Tuning a nanobody against a DUF433 protein

The target was a DUF433 domain-containing protein from Planctomycetia.

Target sequence: MPTKTETQYHHLEPRPGSNYRQLFLKGRRIRAAVVDEAIHGPDPFTPEEFASEYQVPLEAVREALEYVAQNRPLIEQERDHEAARLRARGLGGPTQG

Starting nanobody: QVQLQESGGGLVQPGGSLRLSCTASESILIIYIMGWYRQISGKERELVARIESDEPTGDYSDSVKGRFTITRDNTKNTVYLQMNSLKRGDTAVYYCNALARLRGGLSRIWGQGTQVTVSS

Here is the predicted structure of the unmutated complex.
């Protein structure tokens, strides 16, 4: 079974200085979790649609999906942190007029 | 309810300029990617310019590099496309698009489109 440190992702990279420790699509500000949610969400992309729409290699999309599956605890933690930041900006609601 | 509202289209002569605006409604909680696409009559919709979260520099299709600039004004929840040195080949319906978080999750959202016509 490969470990996270034994797997090399050609199309993903860390983004130092961001609020996120998860990997991002290489050269982009799109983190792996956003790719995963876009494909598994309520208005889903296929991997091919995402790749075409955002002009990234299809293999980059596949790496992001594998990465998310292998790092679920980190992905969930960072989703929770994002939700907390939204609440702090919105006084307990999703928007502030 | 309109989630992305475009404006700024119109008729302009070759060599002229236009500025398109796209404003996101309050129902959009986080915008991850926002951009402009265009549909030239008889062709598939194509990317023009895209800007990702925070204040990054934009990405551009080769056909518009050096002529178009995408910027984001976080205080107005608005993205702009400054189009300079317009050519007849830029005539198209321009669409704003966002990959964004709403209450129901992450979704892709399209504006209604605004016509840009470059003609003399």
């Amino acid at each position: 079974m490969p470990t996270k440190t034994e797997t090399q992702y050609h199309h993903l990279e860390p983004r130092p200085g961001s609020n996120y420790r998860q990997l991002f699509l290489k050269g982009r500000r799109i983190r792996a979790a956003v790719v995963d949610e876009a494909i598994h969400g309520p208005d889903p992309f296929t991997p091919e649609e995402f790749a075409s729409e955002y002009q990234v290699p299809l293999e980059a999309v596949r790496e992001a999906l594998e990465y998310v599956a292998q790092n679920r605890p980190l992905i969930e933690q960072e989703r929770d942190h994002e939700a907390a930041r939204l609440r702090a900006r919105g006084l307990g609601g999703p928007t502030q007029g | 309810q309109v989630q992305l509202q475009e404006s700024g289209g119109g008729l302009v002569q070759p060599g002229g300029s236009l500025r398109l605006s796209c404003t996101a409604s309050e129902s959009i909680l986080i915008i991850y990617i926002m951009g402009w696409y265009r549909q030239i009559s008889g062709k598939e919709r194509e990317l023009v310019a895209r800007i990702e979260s925070d204040e990054p520099t934009g990405d551009y299709s080769d056909s518009v590099k050096g002529r178009f600039t995408i910027t984001r004004d976080n205080t107005k929840n608005t993205v702009y496309l400054q189009m300079n040195s317009l050519k007849r080949g830029d005539t198209a319906v321009y669409y704003c698009n966002a990959l964004a978080r709403l209450r129901g999750g992450l979704s892709r959202i399209w504006g209604q489109g605004t016509q840009v016509t470059v003609s003399s």

The nanobody met the target with all three CDR loops and framework Tyr37. CDR1 reached target Val34, Glu82 and Leu86, CDR2 lay by target Arg28 to Ile30, and CDR3 covered target Glu37 and the loop from Asp43 to Phe45. Numbering is sequential along each chain, not an antibody scheme, and residues are the binder's unless marked as the target's.

Every structure and change in binding described here was computed, not measured. Each trial mutated the template, meaning the best design so far.

Trial 1. In p.Ser53Asp + p.Asp54Glu, CDR2 changed where Ser53 had no stable contact and Asp54 grazed target Arg29. With both mutations in the binder, predicted affinity rose, making this the template. Asp53 rested against target Arg29, Glu54 found no lasting partner, and Arg108 lost its salt bridge to target Glu49. Extra negative charge may have suited this arginine-rich loop.

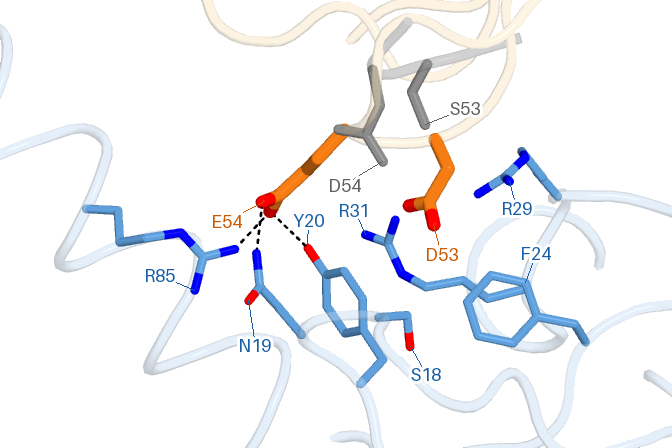
Close-up of p.Ser53Asp + p.Asp54Glu near target Arg29 and Arg31, with old side chains gray, new ones orange and target residues blue. These views use one predicted model apiece and draw its polar contacts as dashes; the description keeps to bonds found in a majority of the models.

Trial 2. Before p.Leu29Phe + p.Asp53Ser + p.Thr57Asp, Leu29 touched target Leu86, Asp53 touched target Arg29, and Thr57 was unengaged. The mutant was predicted to grip much less tightly. Phe29 only brushed target Gly92, and Ser53 and Asp57 held nothing. The two lost contacts perhaps outweighed the restored bridge from Arg108 to target Glu49.

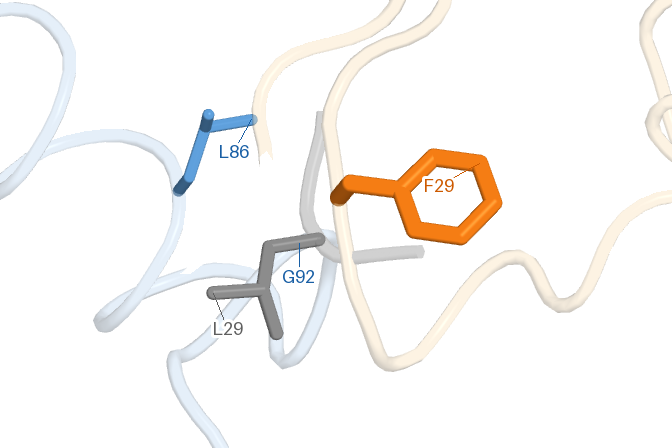
Close-up of p.Leu29Phe with target Leu86 and Gly92.

Trial 3. The mutation p.Arg108Phe replaced a CDR3 residue that salt-bridged target Asp43, hydrogen-bonded to the backbone of target Pro44 and leaned on target Phe45. It was predicted to reduce affinity sharply. The binder could no longer be placed reliably, leaving new contacts unknown. A phenyl ring offers neither charge nor hydrogen-bond donors, which this loop probably required.

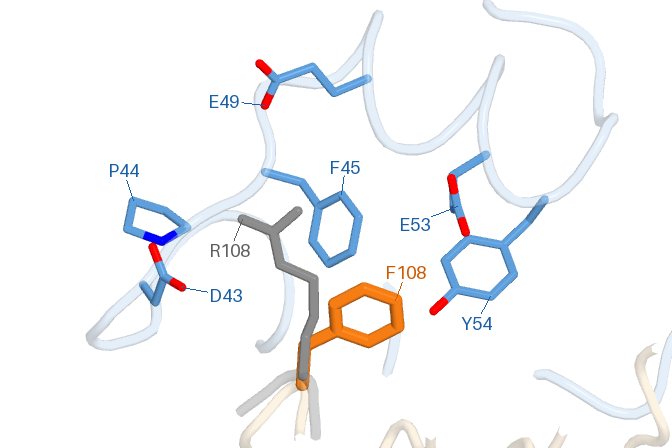
Close-up of p.Arg108Phe with target Asp43, Pro44 and Phe45.

Trial 4. With p.Leu99Phe, a ring replaced the CDR3 leucine lying against target Phe45 and Tyr54. The modelled binder fell far short of the template. Phe99 additionally reached target Val34, Ala38 and Phe50, but Arg108 lost its backbone hydrogen bond to target Asp43. Despite the extra contacts, the ring may have fitted this hydrophobic patch poorly.

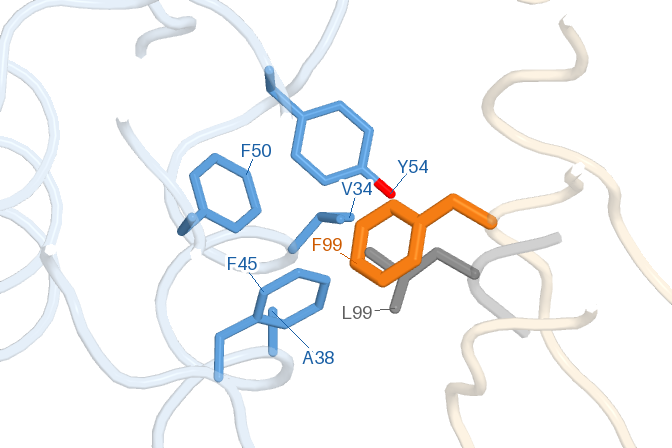
Close-up of p.Leu99Phe with target Val34, Ala38, Phe45, Phe50 and Tyr54.

Trial 5. In CDR2, p.Glu52Phe replaced a residue that salt-bridged target Arg28, hydrogen-bonded to the backbone of target Arg29 and touched target Ile30. Predicted target engagement improved, and this became the template. Phe52 nestled against target Arg28, Ile30 and Tyr54, Glu55 took over both polar bonds, and Arg50 escaped the like charge of target Arg28. The binder apparently gained hydrophobic contact without sacrificing its salt bridge.

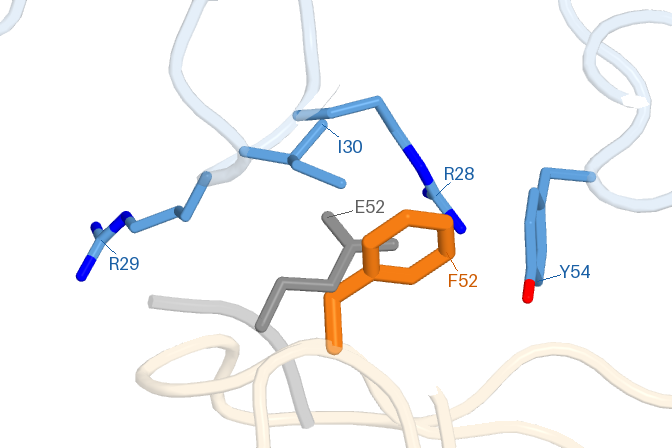
Close-up of p.Glu52Phe with target Arg28, Arg29, Ile30 and Tyr54.

Trial 6. Next, p.Leu29Phe + p.Phe52Gly + p.Arg103His altered that ring, a leucine now against target Gly92, and a CDR3 arginine skimming target Gly93 and Pro94. Predicted affinity fell steeply. None of the replacements kept a stable contact, and Glu55 released target Arg28 and Arg29. Emptying position 52 was a plausible cause, though it was not tested alone.

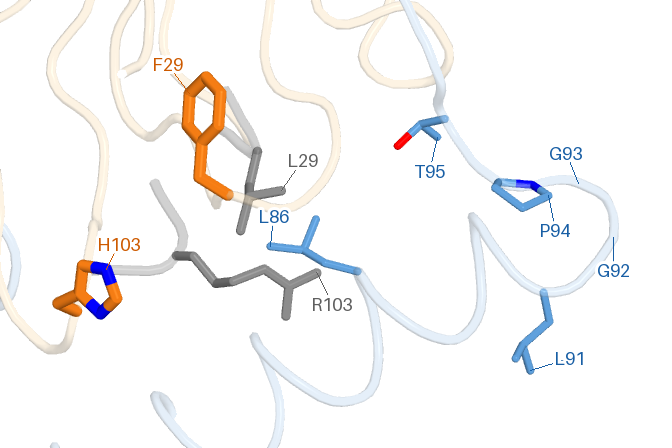
Close-up of p.Leu29Phe + p.Arg103His with target Leu86, Gly92, Gly93 and Pro94.

Trial 7. In CDR1, p.Ile30Arg changed a side chain resting on target Glu82 and Leu86. This form was predicted to grip about as tightly, so the template stayed. Arg30 hydrogen-bonded to target Tyr20 and salt-bridged target Glu82, but sat near target Arg31. Repulsion and lost packing may have cancelled the gains.

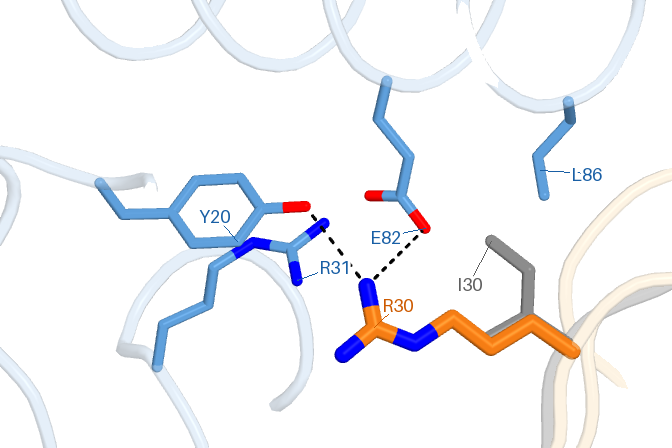
Close-up of p.Ile30Arg with target Tyr20, Arg31, Glu82 and Leu86.

Trial 8. Before p.Leu29Met + p.Phe52Arg + p.Glu54Ser, Leu29 met target Gly92, Phe52 met target Arg28, Ile30 and Tyr54, and Glu54 grazed target Arg29. The combination was predicted to reduce affinity greatly. Met29 touched target Leu86, Ser54 touched target Arg28, and Arg52 turned to target Tyr54 and Gln55. Ile30 and Tyr32 lost their hold on target Glu82. Arginine probably suited the positive loop poorly, although the blame could not be divided.

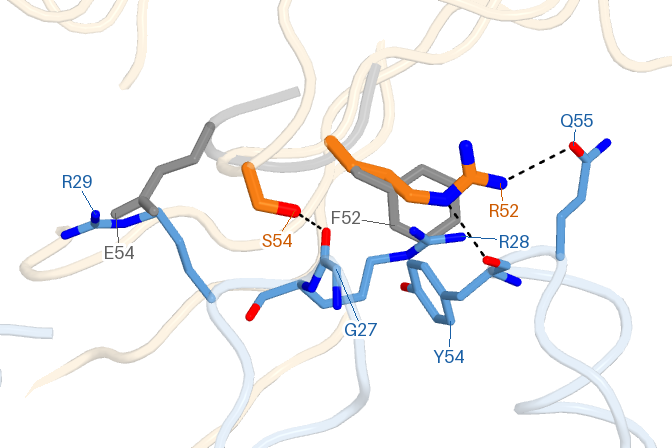
Close-up of p.Phe52Arg + p.Glu54Ser with target Arg28, Arg29, Tyr54 and Gln55, the old binder overlaid on the new pose.

Trial 9. For p.Ile30Arg + p.Thr57Asp + p.Ser107Phe, Ile30 began against target Glu82 and Leu86, Thr57 was free, and Ser107 brushed target Asp43. The modelled mutant outbound the template and replaced it. Arg30 repeated its trial 7 contacts, Asp57 had no steady partner, and Phe107 lay against target Pro42 and Asp43. Rings often stack well on proline, making Phe107 a likely but unproven contributor.

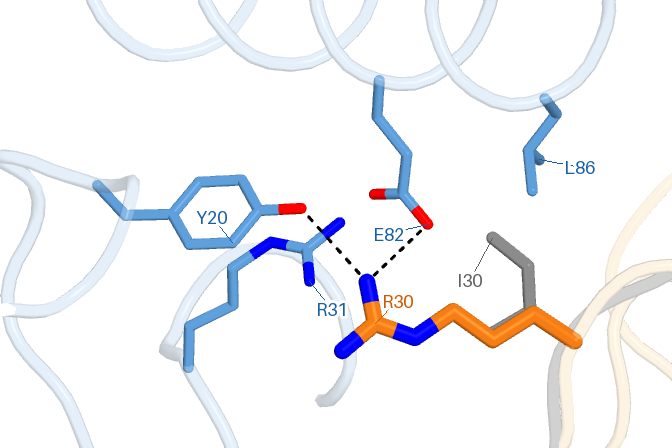
Close-up of p.Ile30Arg with target Tyr20, Arg31, Glu82 and Leu86.

Trial 10. In p.Phe52Met + p.Glu54Leu + p.Arg108Leu, the outgoing residues held, respectively, target Arg28 and Ile30, target Arg29 through a backbone hydrogen bond, and target Asp43 to Phe45. Predicted engagement dropped heavily, and the pose moved. Met52 and Leu54 kept the old contacts, Leu54 adding target Phe24, but Leu108 retained only a backbone hydrogen bond to target Asp43. As in trial 3, losing the arginine's polar bonds was probably costly.

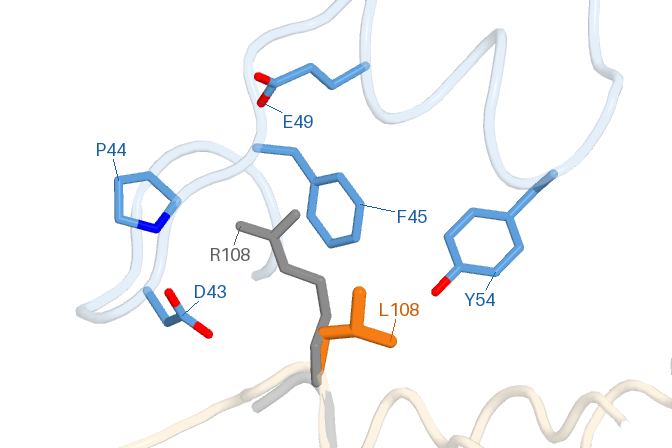
Close-up of p.Arg108Leu with target Asp43, Pro44 and Phe45.

Trial 11. Before p.Ile33Phe + p.Arg50Ala + p.Phe52Leu, Ile33 touched target Ile30 and Tyr54, Arg50 salt-bridged target Glu53 and leaned on target Tyr54, and Phe52 covered target Arg28 and Ile30. With these mutations, computed affinity fell a long way. The binder shifted: Leu52 kept its partners, Phe33 kept only target Tyr54, and Ala50 reached nothing. Weakening several neighboring contacts probably unseated it.

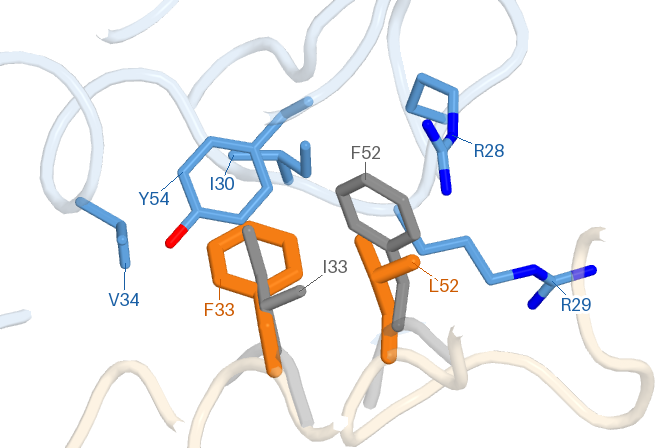
Close-up of p.Ile33Phe + p.Phe52Leu with target Arg28, Ile30 and Tyr54.

Trial 12. The mutation p.Leu106Phe enlarged a CDR3 residue sitting on target Glu37 and Ala38, its backbone hydrogen-bonded to the former. This form was predicted to grip less tightly. Phe106 added target Val34 but lost the hydrogen bond, suggesting that its bulk displaced the backbone from the helix.

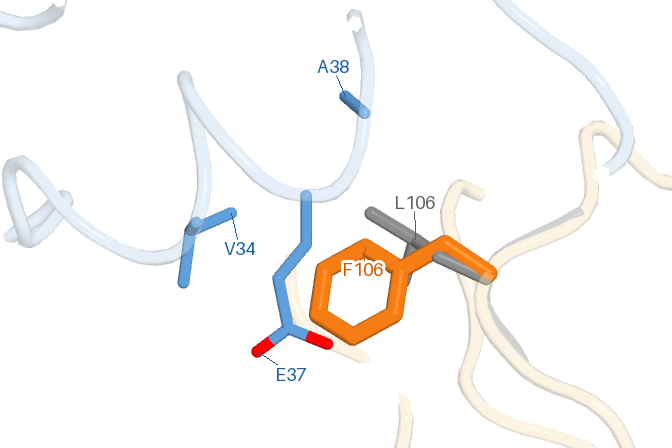
Close-up of p.Leu106Phe with target Val34, Glu37 and Ala38.

Trial 13. In p.Leu106Phe + p.Phe107His, the same leucine changed together with the ring against target Pro42 and Asp43. The pair was predicted to reduce affinity. His107 preserved both contacts, while Phe106 again lacked the hydrogen bond. The resemblance to trial 12 suggested that Phe106 was mainly responsible.

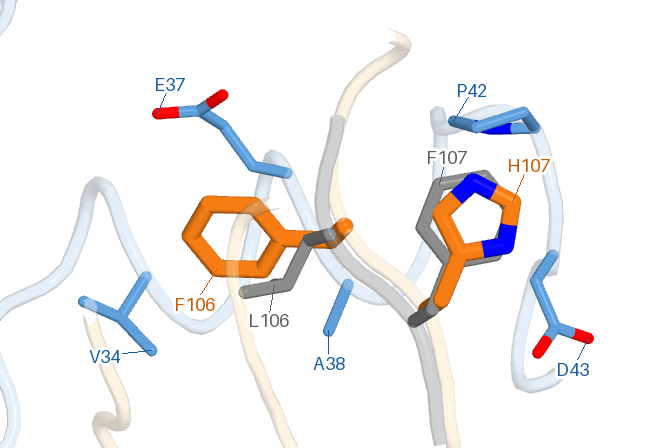
Close-up of p.Leu106Phe + p.Phe107His with target Glu37, Ala38, Pro42 and Asp43.

Trial 14. Before p.Tyr32Trp + p.Leu99Met + p.Gly104Leu, Tyr32 touched target Val34 and hydrogen-bonded to target Glu82, Leu99 met target Tyr54, and Gly104 skimmed target Pro42. The modelled binder badly underperformed the template. Trp32 spread onto target Arg31, Met99 added target Phe45 and Phe50, and Leu104 gained nothing. Hydrogen bonds from position 32 to target Glu82 and from Arg30 to target Tyr20 disappeared, perhaps outweighing the broader packing.

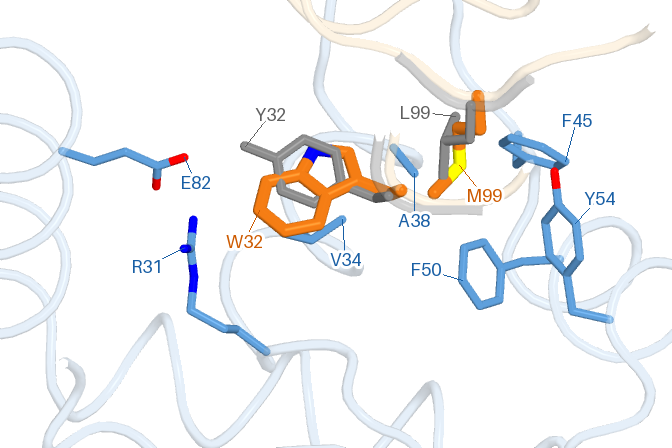
Close-up of p.Tyr32Trp + p.Leu99Met with target Arg31, Val34, Phe45, Tyr54 and Glu82.

Trial 15. In CDR2, p.Asp59Ala removed an acid that salt-bridged target Arg28. Predicted engagement was comparable, and the template was kept. Ala59 had no stable contact, so the bridge seemed dispensable, perhaps because Glu55 also paired with that arginine.

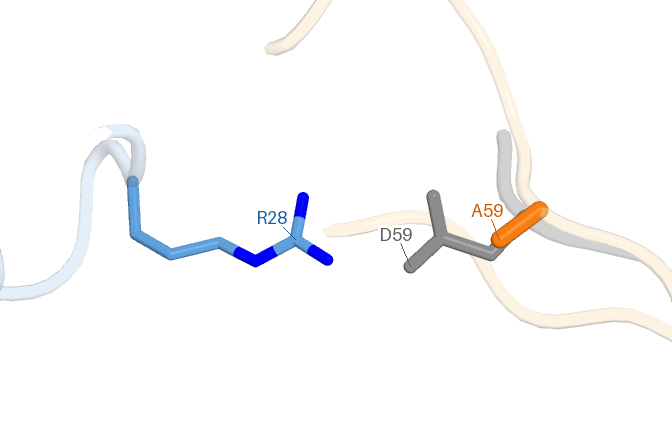
Close-up of p.Asp59Ala with target Arg28.

Trial 16. In p.Arg50Lys + p.Asp59Ile, that acid changed alongside the arginine holding target Glu53 and Tyr54. Predicted affinity fell markedly. Lys50 kept the polar bonds to target Glu53 but left target Tyr54, Ile59 touched target Gln55, and Ile33 lost target Ile30. Since Asp59 had seemed expendable, the cause may have been the missing flat arginine head group or the added isoleucine bulk.

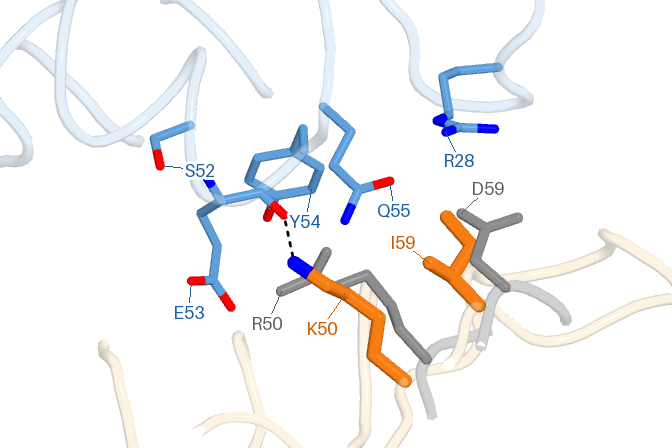
Close-up of p.Arg50Lys + p.Asp59Ile with target Arg28, Glu53, Tyr54 and Gln55.

The best design came from trial 9 and carried p.Ile30Arg + p.Glu52Phe + p.Ser53Asp + p.Asp54Glu + p.Thr57Asp + p.Ser107Phe. It was predicted to bind far better than the start, with a confidently modelled interface.

Final nanobody: QVQLQESGGGLVQPGGSLRLSCTASESILRIYIMGWYRQISGKERELVARIFDEEPDGDYSDSVKGRFTITRDNTKNTVYLQMNSLKRGDTAVYYCNALARLRGGLFRIWGQGTQVTVSS

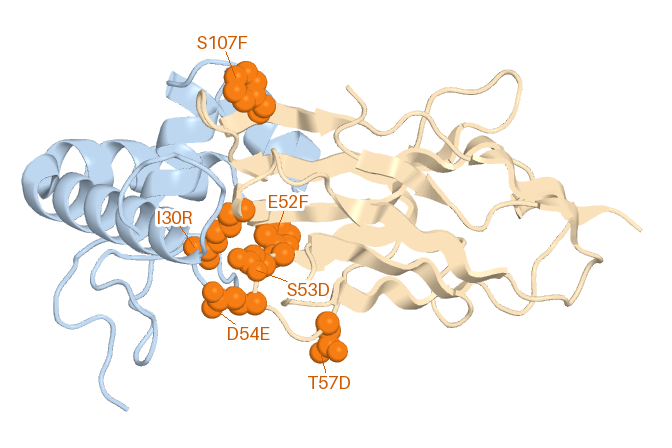
The final complex, with the target pale blue, the binder pale orange and side chains differing from the start as orange spheres.

The predictions favored phenylalanine at 52 against target Arg28 and Ile30, with acidic neighbors, including Glu55, facing the basic loop. They favored arginine at 108 for target Asp43 and Pro44, and leucine at 99 and 106. Less certainly, because these changed only in combinations, they favored arginine at 50 for target Glu53 and Tyr54, tyrosine at 32 for target Glu82, and a ring at 107 against target Pro42. Positions 30 and 59 each tolerated a substitution. The changes to avoid were hydrophobic replacements for Arg108, phenylalanine at 99 or 106, and, more generally, added packing that came at the expense of an existing backbone hydrogen bond to target Glu37 or Asp43.